# Reading a Nanobody Interface on PemK

The target, the bacterial growth inhibitor PemK: MTVRGDLVTVSLQGDYGKPRPALIIQSNLLAELESVIVCPITSELRNALFRITIEPDLSNGLQALSQVMADKIATIPRAKIGKTFGRIDDERMRAVERALVLVTGIA

The starting binder, a nanobody: QVQLQESGGGLVQAGGSLRLSCAASGSVDSSWTFGWYRQAPGKQRELVAVISSGRTHYADSVKGRFTISRDNAKNTVYLQMDSLRPEDTAVYYCNAAKDYYNLDAYWGQGTQVTVSS

The site combines PemK strand residues, including R20, P21, T42 and S66, with loops spanning S43–N47 and L62–L65. The binder's CDR2 lies near L45 and L65, while its CDR3 reaches toward K18, R20 and Q63. Numbering is sequential along each chain, without an antibody scheme.

Every structure and outcome here comes from computer prediction, not from experiment. Each variant is compared with the working design, the best so far.

## 1. R55E/N95Y

Binder R55, in CDR2, touches PemK's R46, and N95, in CDR3, hydrogen-bonds to the backbone of Q63. Would R55E/N95Y bind better or worse than the working design?

Far worse, by prediction, with no reliable binding pose. Tyrosine may not fit where asparagine did, but the effects of the two mutations cannot be separated.

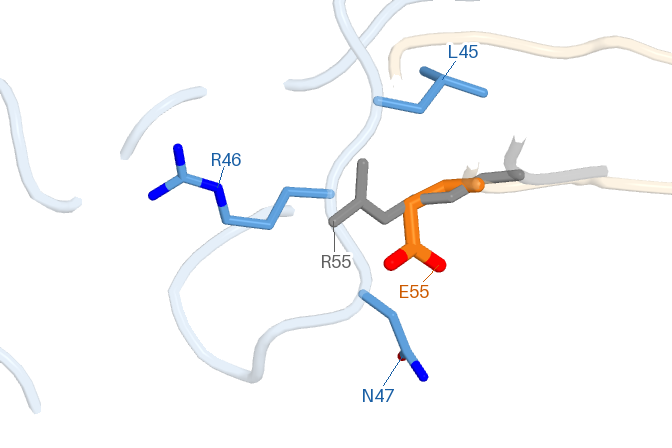
R55E near PemK's L45, R46 and N47, with the old side chain gray, the new one orange and target residues blue. In every panel, a dashed line is a polar contact in that particular model; the text counts only contacts that most of the models share.

## 2. H57Y

Binder H57, in CDR2, rests against PemK's L65. What would you expect from H57Y?

Expect roughly unchanged binding. Tyrosine keeps L65 and reaches T53, while binder L103 loses touch with P21. Gain and loss may cancel, and histidine stays.

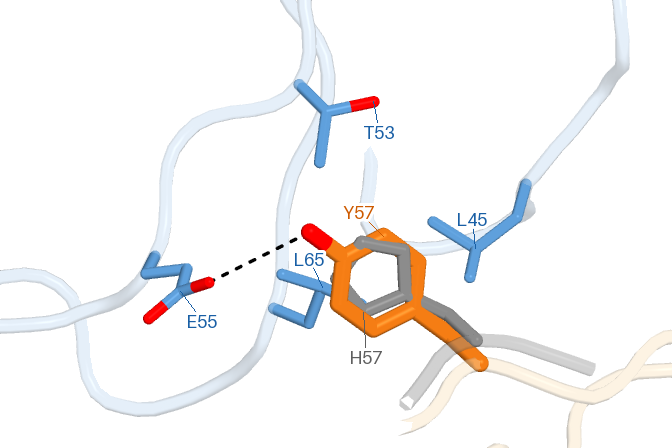
H57Y with PemK's L45, T53, E55 and L65.

## 3. R55G

Assume R55G removes the binder side chain that meets PemK's R46. Is binding predicted to drop?

No, it is predicted to stay level. Glycine makes no lasting contact; elsewhere, binder D99 settles against T42 and Q44 leaves L58. The arginine apparently contributes little, perhaps because it faces another positive charge.

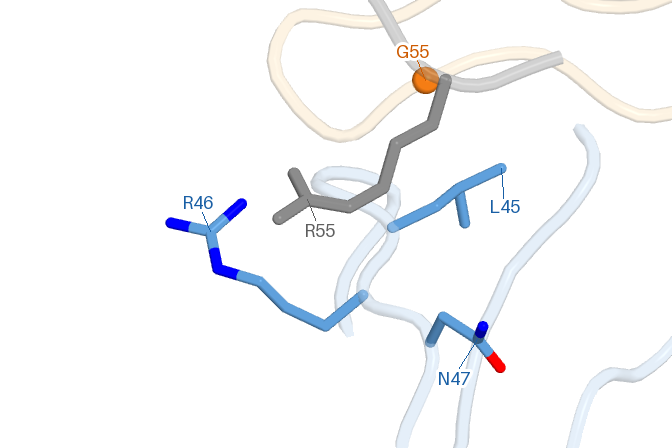
R55G beside PemK's L45, R46 and N47.

## 4. N102S

In CDR3, binder N102 touches PemK's P21 and S43, hydrogen-bonds to S66 and pairs backbones with Q63. Does N102S reduce the binder's hold?

No, the predicted hold is about the same. Serine keeps the Q63 pairing and bonds to the S43 backbone, which may offset the contacts it gives up.

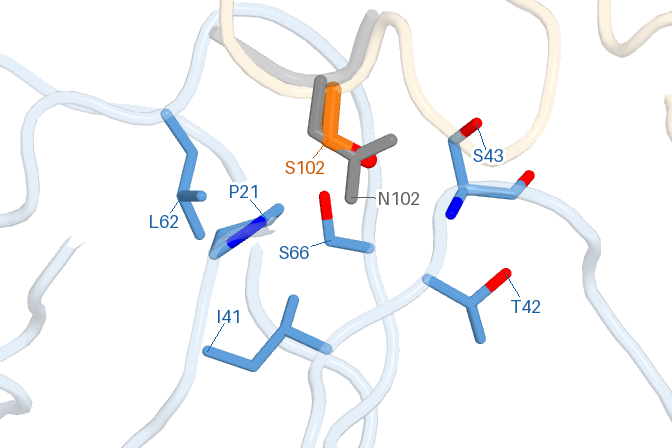
N102S among PemK's P21, S43 and S66.

## 5. N102D

Aspartate has nearly the shape of binder N102, which sits among PemK's P21, S43 and S66. If we make N102D, do we lose affinity?

Yes, predicted affinity falls, and no dependable pose emerges. Aspartate cannot donate a hydrogen bond as the amide can, and its charge is probably costly to bury here.

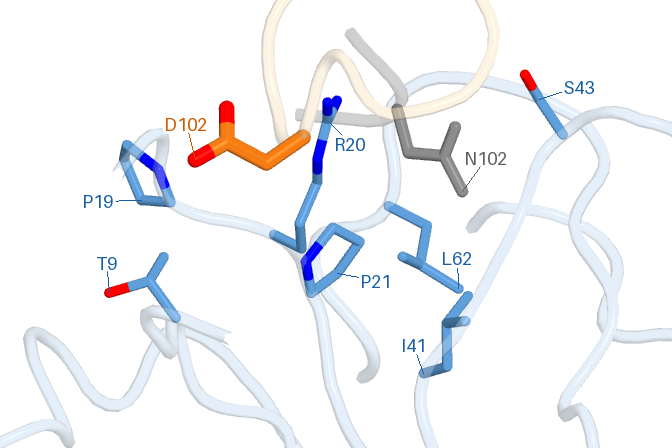
N102D with PemK's R20, P21, I41 and S43.

## 6. Y101W

Binder Y101, in CDR3, lies against PemK's K18 and hydrogen-bonds to it. Is Y101W an improvement or a regression?

A large predicted regression. The complex has no trustworthy pose, so contacts cannot explain it, though the bulkier indole may be hard to accommodate.

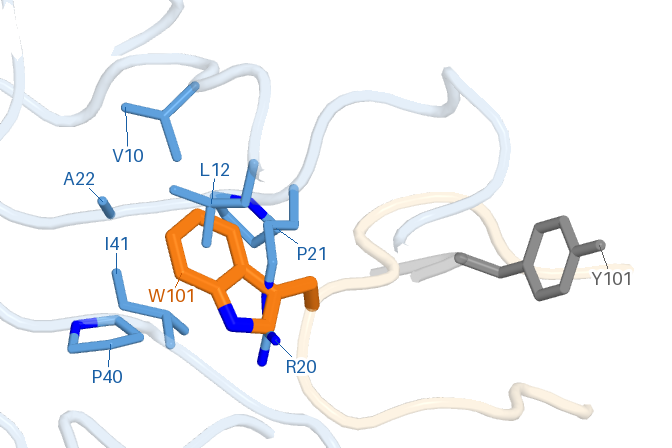
Y101W, laid onto the earlier design's pose, near PemK's V10, L12, R20 and P21.

## 7. Y101N

Y101N puts a small polar residue in place of the binder ring that meets PemK's K18. Would it bind better or worse?

Neither; the prediction is about the same. Asparagine has no steady contact with the target, suggesting that the ring is dispensable and that extra bulk matters more here. The working design remains the starting sequence.

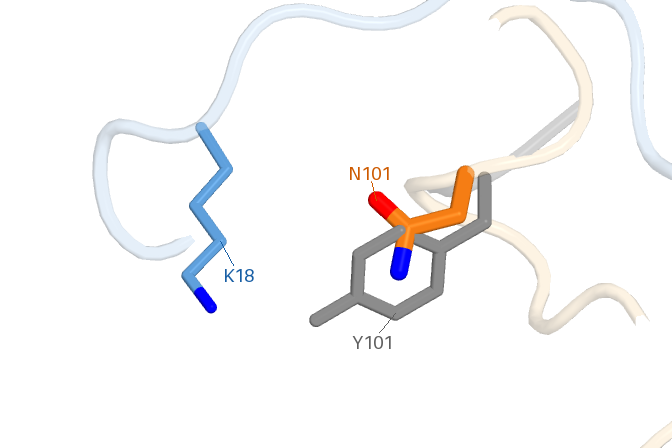
Y101N beside PemK's K18.

## 8. R55I

R55I exchanges the binder arginine touching PemK's R46 for a branched hydrophobic residue. What would you expect?

Expect stronger binding. Isoleucine nestles against L45, R46 and N47. Since glycine brought no gain, the benefit probably comes from this added packing and not simply from removing charge. R55I enters the working design.

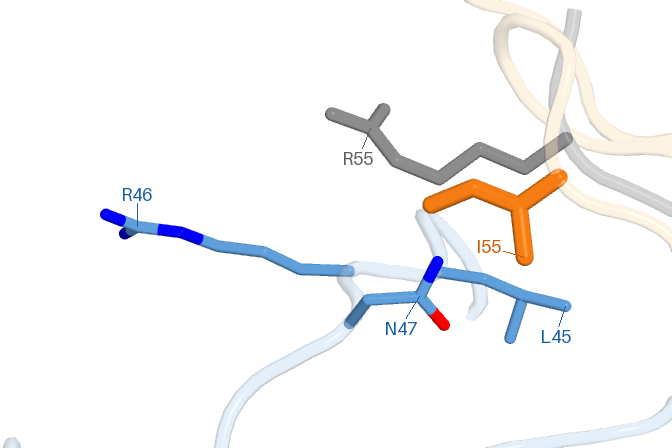
R55I with PemK's L45, R46 and N47.

## 9. N102A

Binder N102 now touches PemK's S43 and hydrogen-bonds to S66 and the Q63 backbone. Assume N102A is introduced: is binding predicted to drop?

No, it is predicted to hold steady. Alanine retains only the backbone pairing with Q63, and binder L47 leaves PemK's E55. Small neutral residues seem sufficient here, so the aspartate's trouble was likely its charge. Asparagine stays.

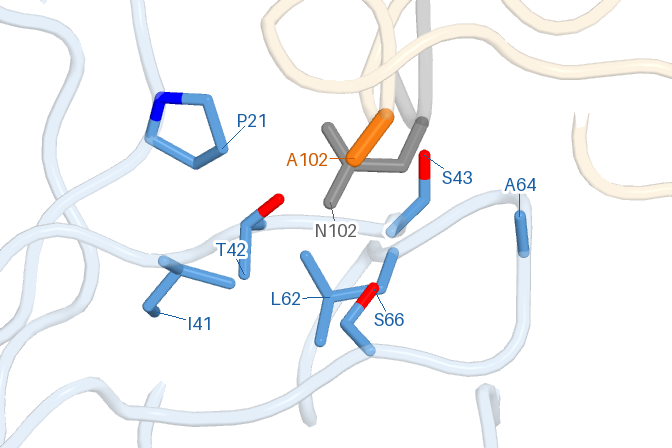
N102A among PemK's S43, A64 and S66.

## 10. S52I

Binder S52, in CDR2, sits against PemK's L45 and hydrogen-bonds to its backbone. Does S52I loosen the hold?

Yes, the predicted hold is greatly reduced, with no convincing pose. Isoleucine lacks the hydroxyl and probably crowds the target loop. A neighboring leucine does not guarantee room for a hydrophobic partner.

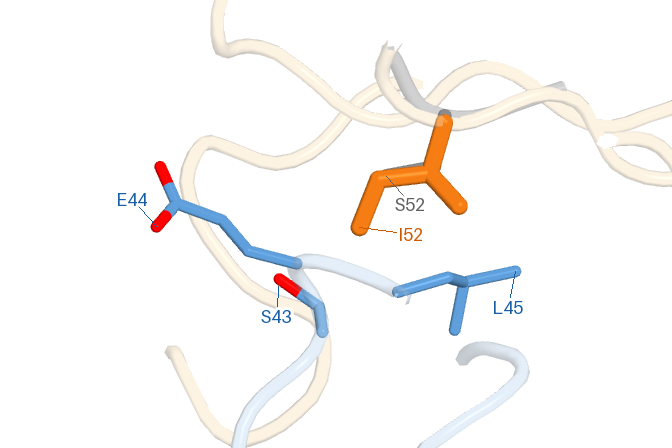
S52I, laid onto the earlier design's pose, beside PemK's S43, E44 and L45.

## 11. H57Y

With I55 in place, binder H57 touches PemK's L65 and also hydrogen-bonds to its E55. If we make H57Y now, do we lose affinity?

No, we are predicted to gain it. Tyrosine keeps a hydrogen bond to E55 and spreads across T53, E55 and L65, although binder L47 loses its E55 contact. This mutation was neutral earlier, so nearby I55 may help seat the ring. H57Y is carried forward.

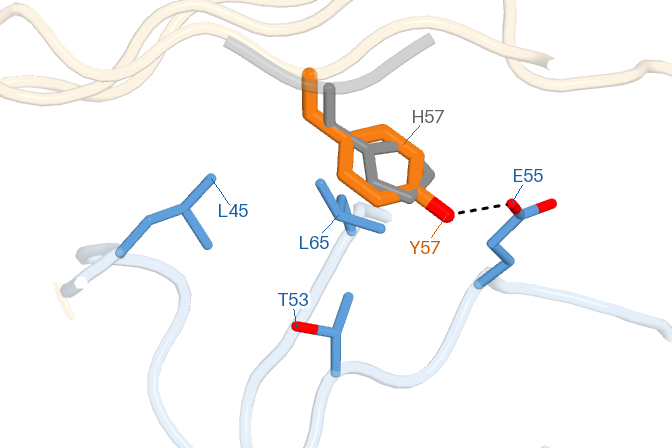
H57Y in the I55 background, with PemK's L45, T53, E55 and L65.

## 12. S52G

S52G removes the binder side chain that touches PemK's L45 and bonds to its backbone. Is this an improvement or a regression?

A predicted regression. Glycine loses hold of L45, and new contacts from binder D99 to S43 and A105 to Q63 do not compensate. With both larger and smaller replacements faring worse, serine's compact hydroxyl appears to be what suits this spot.

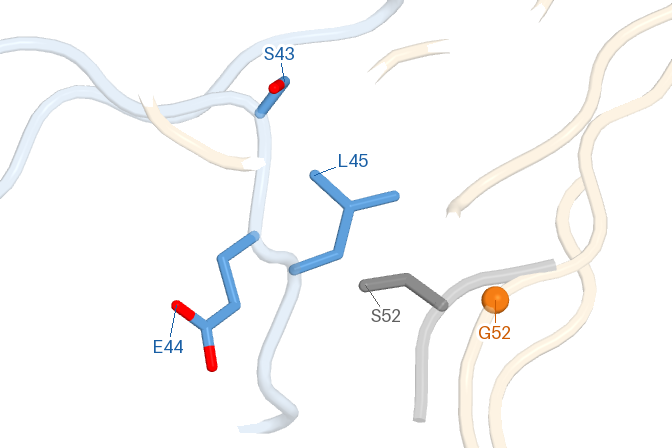
S52G beside PemK's S43, E44 and L45.

## 13. Y57W

Binder Y57 covers PemK's T53, E55 and L65 and hydrogen-bonds to E55. Would Y57W bind better or worse?

Worse, according to the prediction. Tryptophan still touches E55 and L65 but gives up T53 and the hydrogen bond, while binder Y37 loses its bond to the L65 backbone. Tyrosine's shape and hydroxyl seem to count for more than ring size.

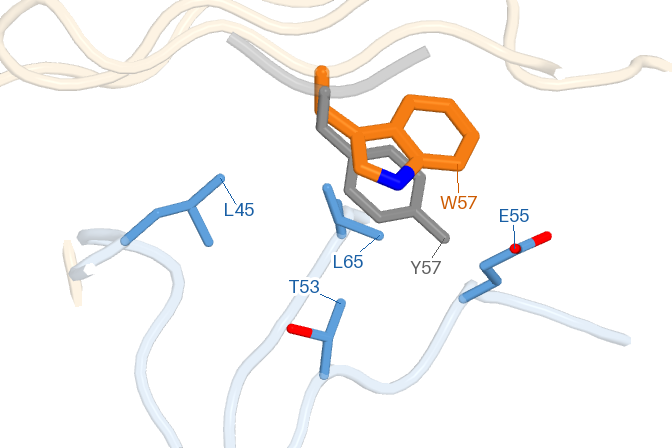
Y57W with PemK's T53, E55 and L65.

## 14. A105P

Binder A105, late in CDR3, only grazes PemK's Q63. What would you expect from A105P?

Expect tighter binding, probably. Proline sits against Q63, binder L103 reaches L62 and L47 regains PemK's E55. Binder D99 pairs backbones with S43 but loses its R20 salt bridge and T42 hydrogen bond, and Y37 leaves P56. Proline may help by adding packing and stiffening the loop. A105P joins the working design.

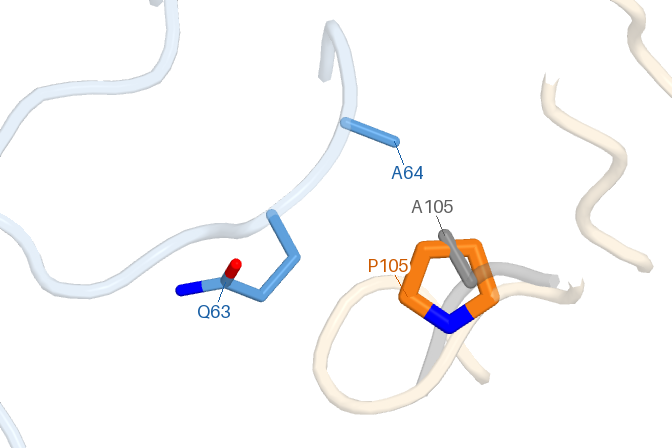
A105P beside PemK's Q63 and A64.

## 15. D99Y/N102P

Binder D99 now bonds to PemK's S43 through its backbone and lies near the like-charged E44, while N102 contacts T42, S43, Q63 and S66. Assume D99Y/N102P is introduced: is binding predicted to drop?

No, it is predicted to stay level. Y99 meets PemK's Y16, while P102 touches P21 and S66, with backbone bonds to Q63 and A64. The pair may merely trade contacts, and neither mutation is kept.

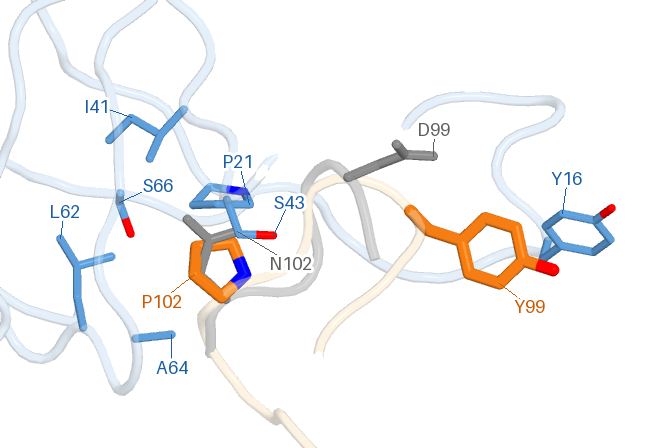
D99Y/N102P with PemK's Y16, P21, S43, A64 and S66.

## 16. D99Y/Y100D

Binder D99 again sits by PemK's S43 and E44, and its neighbor Y100 leans on R20, T42 and M69. Does swapping them, D99Y/Y100D, weaken the hold?

No, the predicted hold becomes firmer. Y99 lies against P21, I41, T42 and S43, keeps a backbone bond to S43 and hydrogen-bonds to S66. D100 forms a salt bridge with R20. Binder D104 and W107 gain contacts with Q63, while N102 loses its pairing there and Y101 its packing against K18.

The swap plausibly moves the acid away from E44 and toward a positive partner while seating the ring, but neither mutation can be credited alone. Both are kept.

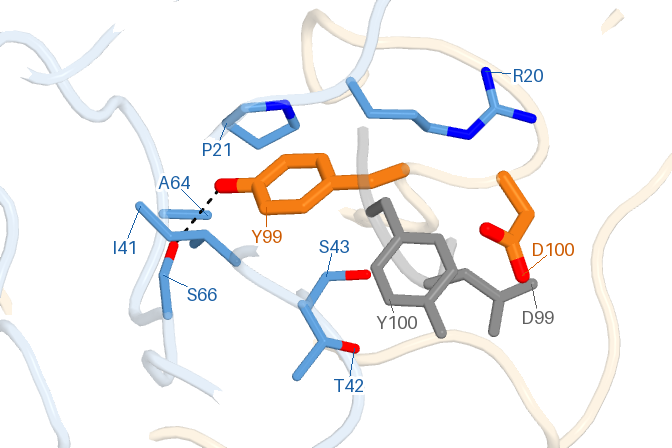
D99Y/Y100D, with the old binder laid onto the new pose, among PemK's R20, P21, I41, T42, S43 and S66.

## What PemK asks of a binder

The best design overall carries R55I/H57Y/D99Y/Y100D/A105P. It is predicted to bind far better than the start, with a confidently modelled interface.

Its sequence: QVQLQESGGGLVQAGGSLRLSCAASGSVDSSWTFGWYRQAPGKQRELVAVISSGITYYADSVKGRFTISRDNAKNTVYLQMDSLRPEDTAVYYCNAAKYDYNLDPYWGQGTQVTVSS

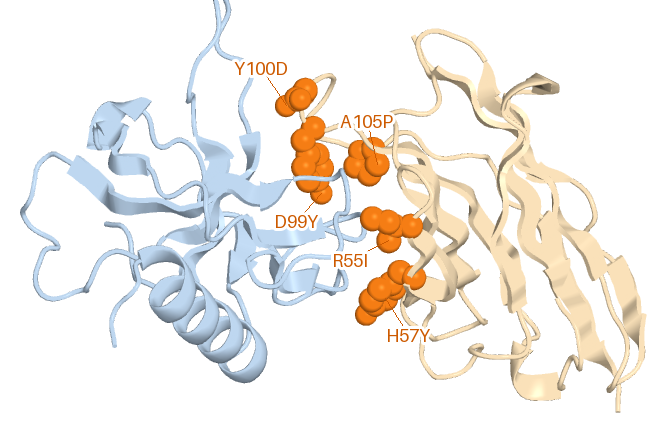
The final complex, with PemK pale blue, the binder pale orange and side chains that differ from the start as orange spheres.

In the binder's CDR2, the predictions favor serine at 52 for the backbone of PemK's L45, isoleucine at 55 against L45–N47 and, alongside it, tyrosine at 57 across T53, E55 and L65. In CDR3, they favor tyrosine at 99 near P21 and I41 together with aspartate at 100 facing R20, and proline at 105 against Q63.

Binder T33, Y37 and N95 supply hydrogen bonds to the target backbone, and W107 engages Q63, though none was varied alone. Position 101 tolerates asparagine, and 102 tolerates small neutral residues.

The predictions argue against tryptophan at 57 or 101, aspartate at 102, isoleucine or glycine at 52, and the combination R55E/N95Y. Overall, they favor side chains that fit the available space, preserve bonds to PemK's backbone and place charge beside an opposite charge.